# Antibody substitutions against a DUF503 domain protein

The target was a bacterial DUF503 domain-containing protein.

Target sequence: MTAVGLLTVDLQIPGSRSLKSKRKVVKSIVARLRQRFNVAVAEVDYLDKWQRCLIGVSAVSNDARHVDSQLRKALDSIEGMGLAVILDFEIEIL

Starting antibody Fv, numbered sequentially along each chain: VH: QVQLQQSGPDVVRPGVSVKISCKGSGYTYILKTMHWVKQSHAKSLEWIGVIRLETEVAKYNQKFKGKAAITVDKSSSTAYLELARLTSEDSAIYYCASPVGVTIFFYWGQGTSVTVSS VL: DIVLTQSPATLSVTPGDSVSLSCRASQTIGSFLHWYQQKSHESPRLLIKYADELVSGIPSRFSGSGSGTDFTLSINSVETEDFGMYFCQQAVRLLTTFGAGTKLELK

Backbone model:
Amino acid sequence: MTAVGLLTVDLQIPGSRSLKSKRKVVKSIVARLRQRFNVAVAEVDYLDKWQRCLIGVSAVSNDARHVDSQLRKALDSIEGMGLAVILDFEIEIL
Amino acid sequence: QVQLQQSGPDVVRPGVSVKISCKGSGYTYILKTMHWVKQSHAKSLEWIGVIRLETEVAKYNQKFKGKAAITVDKSSSTAYLELARLTSEDSAIYYCASPVGVTIFFYWGQGTSVTVSS
Amino acid sequence: DIVLTQSPATLSVTPGDSVSLSCRASQTIGSFLHWYQQKSHESPRLLIKYADELVSGIPSRFSGSGSGTDFTLSINSVETEDFGMYFCQQAVRLLTTFGAGTKLELK
């Protein structure tokens, strides 16, 4: 049976004063997540905001506990990077 | 090791404000955020909000917007919870807590009792 | 908000009994559930993270199980130091919520 999960993380990037500086932070976050976990990752909203982004992270597996593990590790990694402030997050198990 | 020390209990009249402190000691550099949790007389725990200590950015449970204000003094590693226009429904024990991860509360203050009496 | 319903509200036992405490979520939360113990006049103490991961320093008589909406905290051979309140917490959102708790007390 296919298991799918979606993590969305609403981030503030304090001190960013341009789209360029925000995008550098977002690109770093996305690259680190892709490198470390078997997940799909993208910025999915607030693309034109200097200090805000919404990042979507999805995992798929035949094992629901593996999906949960990848998403919890991704969330913990975003927090641990210290590059942005988590304003909100949601994990949806499909 | 990390310890969170909260200010002592308060007994106050309705309509005033109270400010509770939570001071970290020990290896406080591992603390990234401080959360506040209310425990009412019914024993329920309610999350109030969080502040990121380095940036001072705060986020609140909507239920507590206008009631609670969370601030931090970075130089003393002290977070504050201010509660405004107190009513008897605000009588509770208030905890500061800091997580491992995002909301897994491993570090807890000892709690601060607030009693609102007429 | 995600509602967590804990049952029973009170559980009266004799030391040496084995017990199970239930937590049910109003929607699926995967394994994103944590368990806390709170003894009288103390702060909460984290016991179990992510449904079944025992926290370092917690006695092995504690274990957790479940996923989705139904979760169980088990205590094998209750000791007198285990009496107190037990709370579950959902962590699928920053707006985290707790169950109302189960009181474990001496029979």

All structures and binding effects described here were computed, and none was tested by experiment.

## Contacts with the target strands

The first design put glutamate in place of H:Tyr29 and valine in place of H:Thr55 (H: and L: mark the heavy and light chains; target residues have no prefix). H:Tyr29 had no steady target contact, while H:Thr55 rested on Val85. Predicted affinity increased, and this became the current lead. H:Glu29 also found no partner, but H:Val55 reached both Pro14 and Val85. Elsewhere, H:Lys59 gained a salt bridge to Asp88, H:Thr103 met Phe89 and L:Thr28 met Ile93, while H:Val57 left Val85. Exchanging a hydroxyl for a methyl probably suited the nonpolar patch, although neither substitution was tested alone.

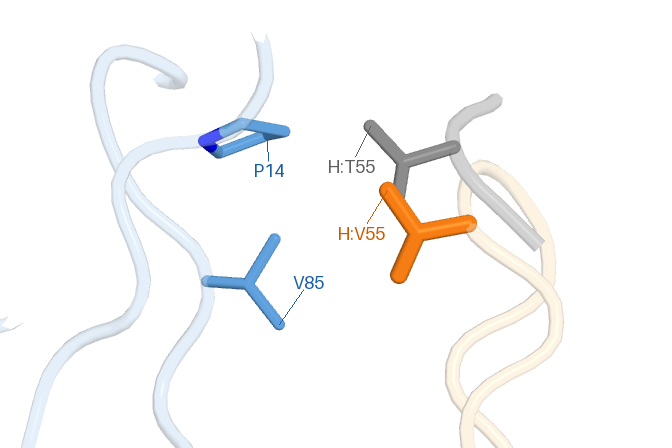
Valine in place of H:Thr55 beside Pro14 and Val85, with the old side chain gray, the new one orange and target residues blue. Here and below, any dashes link polar atoms that lie close in one sampled model; the text goes by what most predictions agree on, which may be fewer bonds.

Next came leucine in place of H:Val55, which touched Pro14 and Val85, and phenylalanine in place of L:Leu94, which lay against Asp88 and Phe89 and shared a backbone hydrogen bond with the latter. The pair was predicted to destabilize the complex and was dropped. Both new residues kept those contacts, but H:Thr103 lost Phe89 and L:Thr28 lost Ile93. Extra bulk at either site may have shifted the neighboring loops.

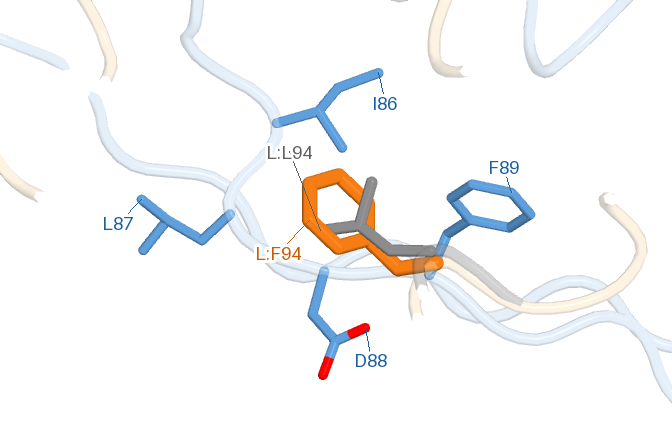
Phenylalanine in place of L:Leu94, with Ile86, Leu87, Asp88 and Phe89.

## The charged helix and adjoining strand

One design carried only aspartate in place of L:Ser31, a residue that touched Arg65 and hydrogen-bonded to Asp68 through both backbone and side chain. By the model, it was less likely to bind than the current lead. L:Asp31 kept the backbone bond but lost the side-chain bond and the Arg65 contact. Its negative charge sat close to Asp68, so repulsion had probably replaced a favorable interaction.

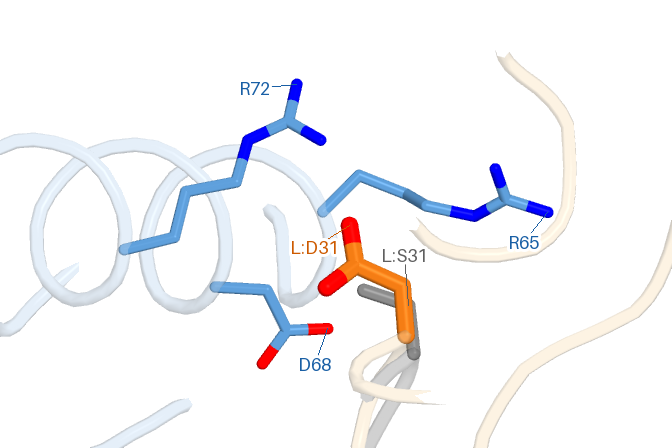
Aspartate in place of L:Ser31, with Arg65, Asp68 and Arg72.

Leucine in place of L:Ser31, the partner of Arg65 and Asp68, was then combined with aspartate in place of L:Glu53, which formed a salt bridge with Arg72. Predicted affinity decreased, and neither was kept. L:Leu31 still touched both partners but had no side-chain hydrogen bond, and the shorter L:Asp53 hardly reached Arg72. The L:Thr28 contact with Ile93 and the L:Leu94 backbone bond to Phe89 also disappeared. Any of these losses could have contributed.

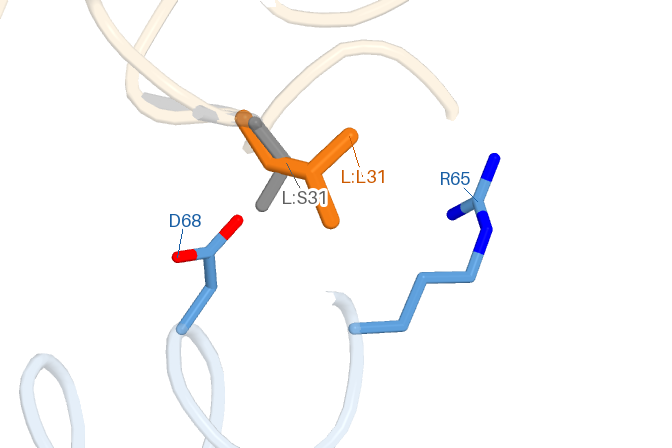
Leucine in place of L:Ser31, with Arg65 and Asp68.

Another design placed arginine in place of L:Tyr50, which leaned on Arg72, and lysine in place of L:Arg93, which was salt-bridged to Glu90. These substitutions were predicted to destabilize the complex, so the current lead stood. L:Arg50 brought a positive charge close to Arg72, whose bridge to L:Glu53 was lost, and L:Lys93 touched Glu90 without bridging to it. Poorer charge pairing at one or both sites was the likely cause.

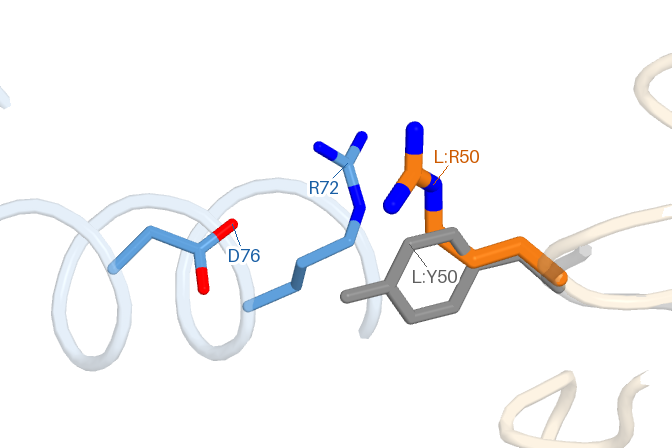
Arginine in place of L:Tyr50, with Arg72 and Asp76.

Glutamate in place of H:Arg52 was tried with methionine in place of L:Leu94. In the current lead, the arginine touched Val85 and the leucine contacted Asp88 and Phe89. Predicted affinity was essentially unchanged, and the pair was not adopted. The new residues preserved those contacts, including the backbone bond to Phe89, while H:Lys32 gained a salt bridge to Glu79 and H:Val57 met Leu87. Flexible methionine plausibly stood in for leucine, though the two substitutions could also have offset each other.

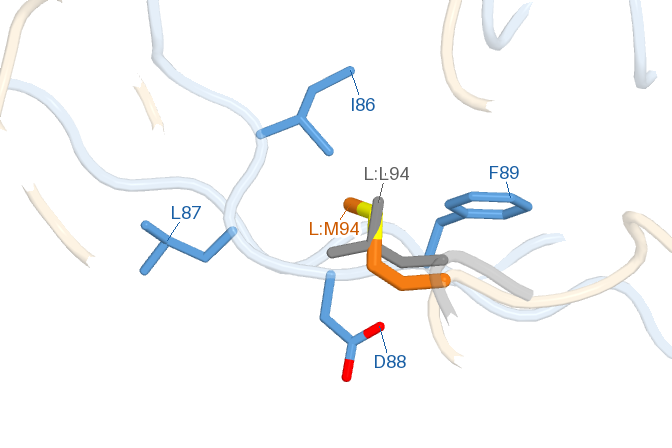
Methionine in place of L:Leu94, with Ile86, Leu87, Asp88 and Phe89.

Serine in place of L:Tyr50 exchanged the ring lying against Arg72 for a small polar side chain. The model found this design about as likely to bind, and the current lead was retained. L:Ser50 hydrogen-bonded to Arg72 and, through its backbone, to Arg65, while L:Phe32 reached Ile93. These gains may have compensated for the missing ring.

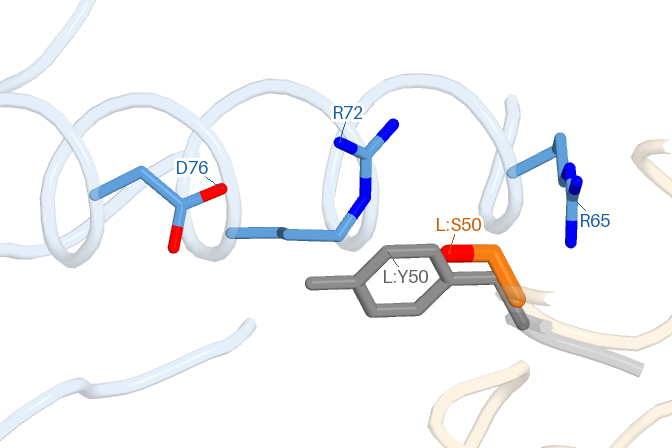
Serine in place of L:Tyr50, with Arg65, Arg72 and Asp76.

## Nonpolar surfaces of the helix and strand

The following design had aspartate in place of H:Val102, which sat against Leu75, Glu79 and Phe89, and leucine in place of L:Phe32, which spanned Asp68, Arg72 and Ile91. Predicted affinity decreased sharply, and the design was set aside. The antibody was modeled in a different pose, with H:Asp102 touching Trp50 and hydrogen-bonding to the backbone of Trp50 and Gln51, and L:Leu32 meeting the target's Gln12 and Arg52. A charge in a largely nonpolar site, the loss of the aromatic ring, or both probably disfavored the original arrangement.

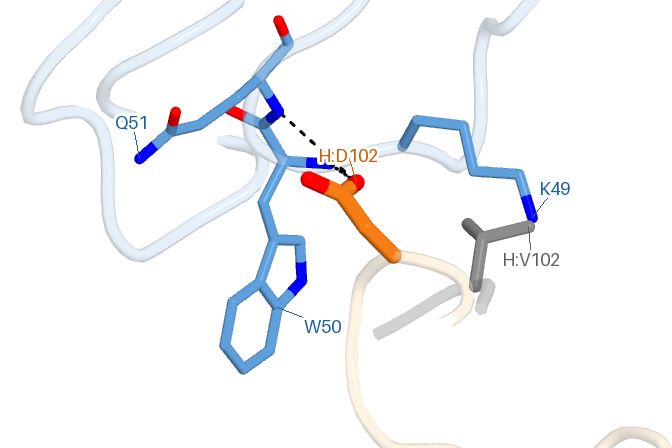
Aspartate in place of H:Val102, with Lys49, Trp50 and Gln51, and the earlier binder laid onto the new pose.

Methionine in place of H:Arg52, which touched Val85, was paired with threonine in place of H:Val57, which only grazed Gln12. Together they were predicted to stabilize the complex, and the design became the current lead. H:Met52 covered Val85 and Leu87, while H:Thr57 brushed Gln12 and Leu87. H:Lys59 traded its Asp88 salt bridge for contact with Leu87. Better coverage of this hydrophobic stretch was a reasonable explanation, though the share of each substitution was unresolved.

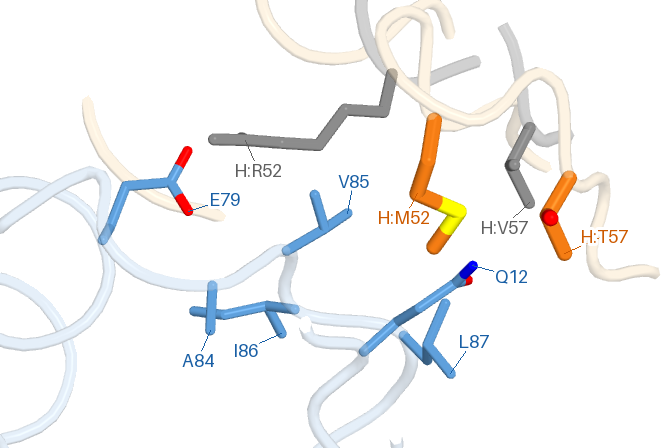
Methionine in place of H:Arg52 and threonine in place of H:Val57, with target residues including Gln12, Val85 and Leu87.

## The light-chain loops and interface rim

Glutamine went in place of L:Asp52, the salt-bridge partner of Arg65, and tyrosine in place of L:Val92, which touched Ile91 and bonded to it backbone to backbone. This design was less likely to bind, by the model, and went no further. L:Gln52 had no steady contact, while L:Tyr92 touched Ile91 and hydrogen-bonded to the backbone of Ile91 and Ile93. H:Glu54 gained Pro14 and L:Tyr50 bonded to Asp76, but H:Lys32, H:Thr103 and L:Thr28 lost Glu79, Phe89 and Ile93, respectively. Accommodating the large ring may have disturbed the wider fit, although its effect was not isolated.

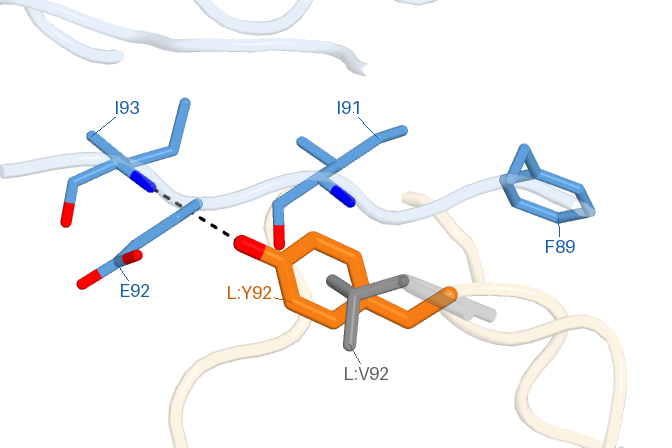
Tyrosine in place of L:Val92, with Phe89, Ile91, Glu92 and Ile93.

Histidine in place of L:Tyr50, the ring against Arg72, came with asparagine in place of L:Asp52, the acid paired with Arg65. Predicted affinity held about level, leaving the current lead unchanged. L:His50 both touched and hydrogen-bonded to Arg72, whereas L:Asn52 scarcely reached Arg65. Either the salt bridge contributed little or the new bond made up for it.

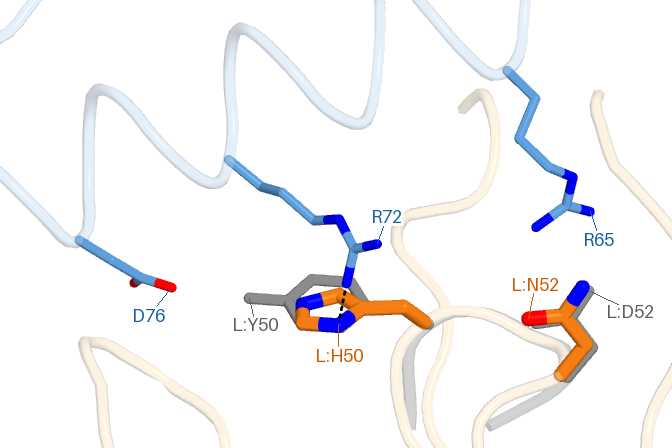
Histidine in place of L:Tyr50 and asparagine in place of L:Asp52, with Arg65, Arg72 and Asp76.

A further design used glutamine in place of H:Glu54, which touched Val85, and arginine in place of L:Phe32, which contacted Asp68, Arg72 and Ile91. It was predicted to destabilize the complex and was not carried forward. H:Gln54 stayed on Val85, but L:Arg32 retained only Ile91. L:Thr28 also lost Ile93, and L:Val92 no longer nestled against Ile91. The contacts pointed toward the lost phenylalanine, whose flat ring probably fitted between helix and strand better than a charged chain, but a role for H:Gln54 was not excluded.

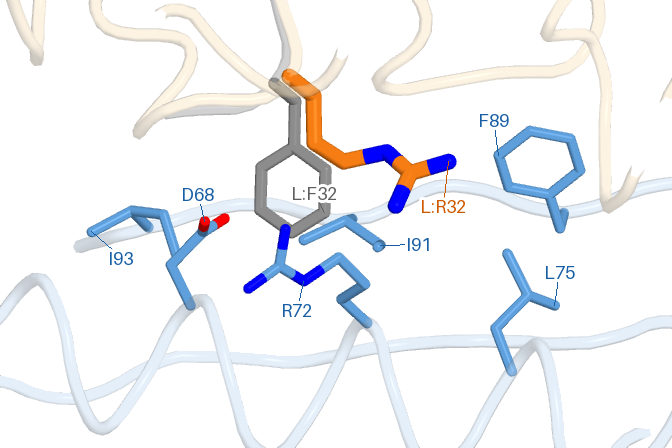
Arginine in place of L:Phe32, with target residues including Asp68, Arg72 and Ile91.

Tyrosine in place of H:Lys59, which lay along Leu87, was combined with threonine in place of L:Ser31, which touched Arg65 and bonded to Asp68. Predicted affinity decreased, and the current lead remained. L:Thr31 reproduced the serine's contacts, while H:Tyr59 left Leu87 to touch and hydrogen-bond to Asp88. H:Lys32 gained a salt bridge to Glu79, and L:Thr28 lost Ile93. Reduced nonpolar contact may have outweighed the polar gains, but the cause was not clear.

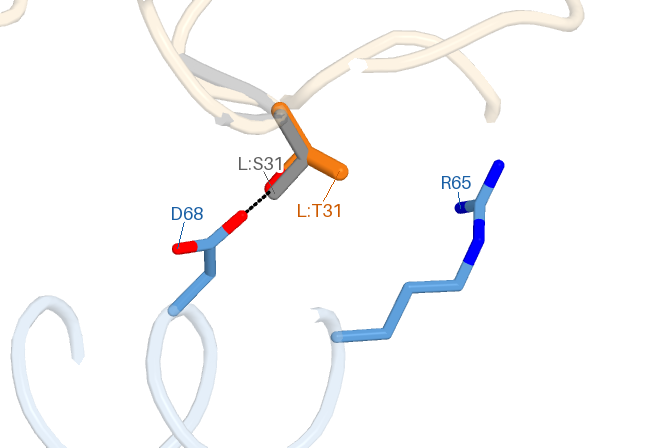
Threonine in place of L:Ser31, with Arg65 and Asp68.

Serine in place of L:Asp52, which was bridged to Arg65, was examined alone. The design was about equally likely to bind, by the model, and was not taken up. L:Ser52 made no lasting contact, and H:Lys32 again formed a salt bridge with Glu79. As with asparagine, the Arg65 bridge appeared dispensable, or at least readily compensated.

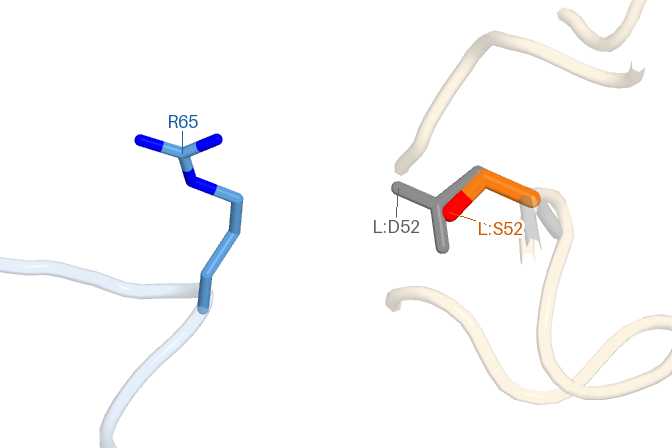
Serine in place of L:Asp52, with Arg65.

Valine in place of L:Ala91 enlarged a residue that made only glancing contact with Phe89. Predicted affinity increased, making this the current lead. L:Val91 was still only marginally in contact with Phe89, but H:Val102 gained a backbone hydrogen bond to Asp76, while L:Val92 kept only its backbone bond to Ile91. Direct contacts did not explain the gain; the larger side chain may have adjusted how the neighboring loops sat.

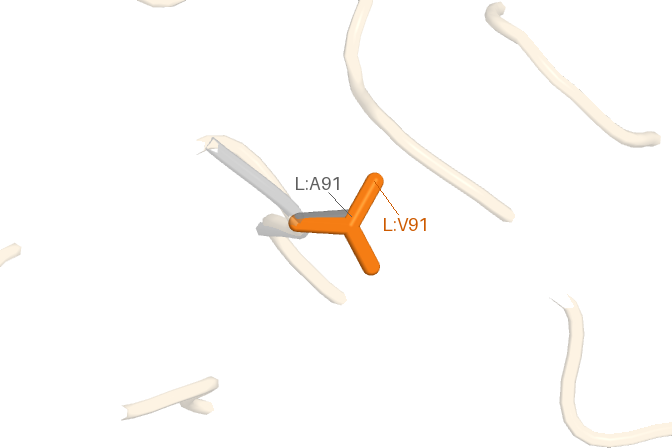
Valine in place of L:Ala91, with no target residue near enough to be drawn.

## The whole interface

That last design was the best overall, with a large increase in predicted affinity over the start. It carried H:Glu29, H:Met52, H:Val55, H:Thr57 and L:Val91, and its interface was modeled with confidence.

Final sequence: VH: QVQLQQSGPDVVRPGVSVKISCKGSGYTEILKTMHWVKQSHAKSLEWIGVIMLEVETAKYNQKFKGKAAITVDKSSSTAYLELARLTSEDSAIYYCASPVGVTIFFYWGQGTSVTVSS VL: DIVLTQSPATLSVTPGDSVSLSCRASQTIGSFLHWYQQKSHESPRLLIKYADELVSGIPSRFSGSGSGTDFTLSINSVETEDFGMYFCQQVVRLLTTFGAGTKLELK

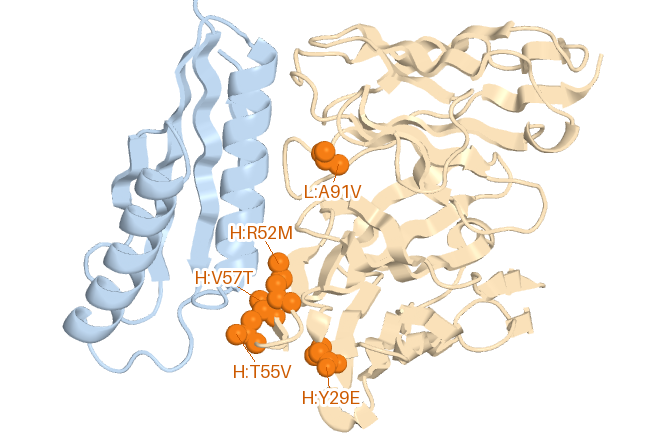
The final complex, with the target pale blue, the binder pale orange and side chains that differ from the start as orange spheres.

The predictions favored a binder that covered the target's nonpolar surfaces with moderately sized hydrophobic side chains: valine at H:55 over Pro14 and Val85, methionine at H:52 along Val85 to Leu87, and valine at H:102 against Leu75 and Phe89. Phenylalanine at L:32 spanned helix and strand, while L:Val92 and L:Leu94 made backbone bonds to Ile91 and Phe89. These preferences came from paired substitutions; only valine at L:91 improved predicted affinity when tried alone.

Among polar contacts, the predictions favored keeping a small hydrogen-bond donor at L:31 for Asp68 and, less certainly, glutamate at L:53 for Arg72 and arginine at L:93 for Glu90. L:50 tolerated serine or histidine, and L:52 serine or asparagine. The models argued against like charges beside Asp68 or Arg72, a charge at H:102, removal of the L:32 ring, and bulky aromatics at H:59, L:92 or L:94.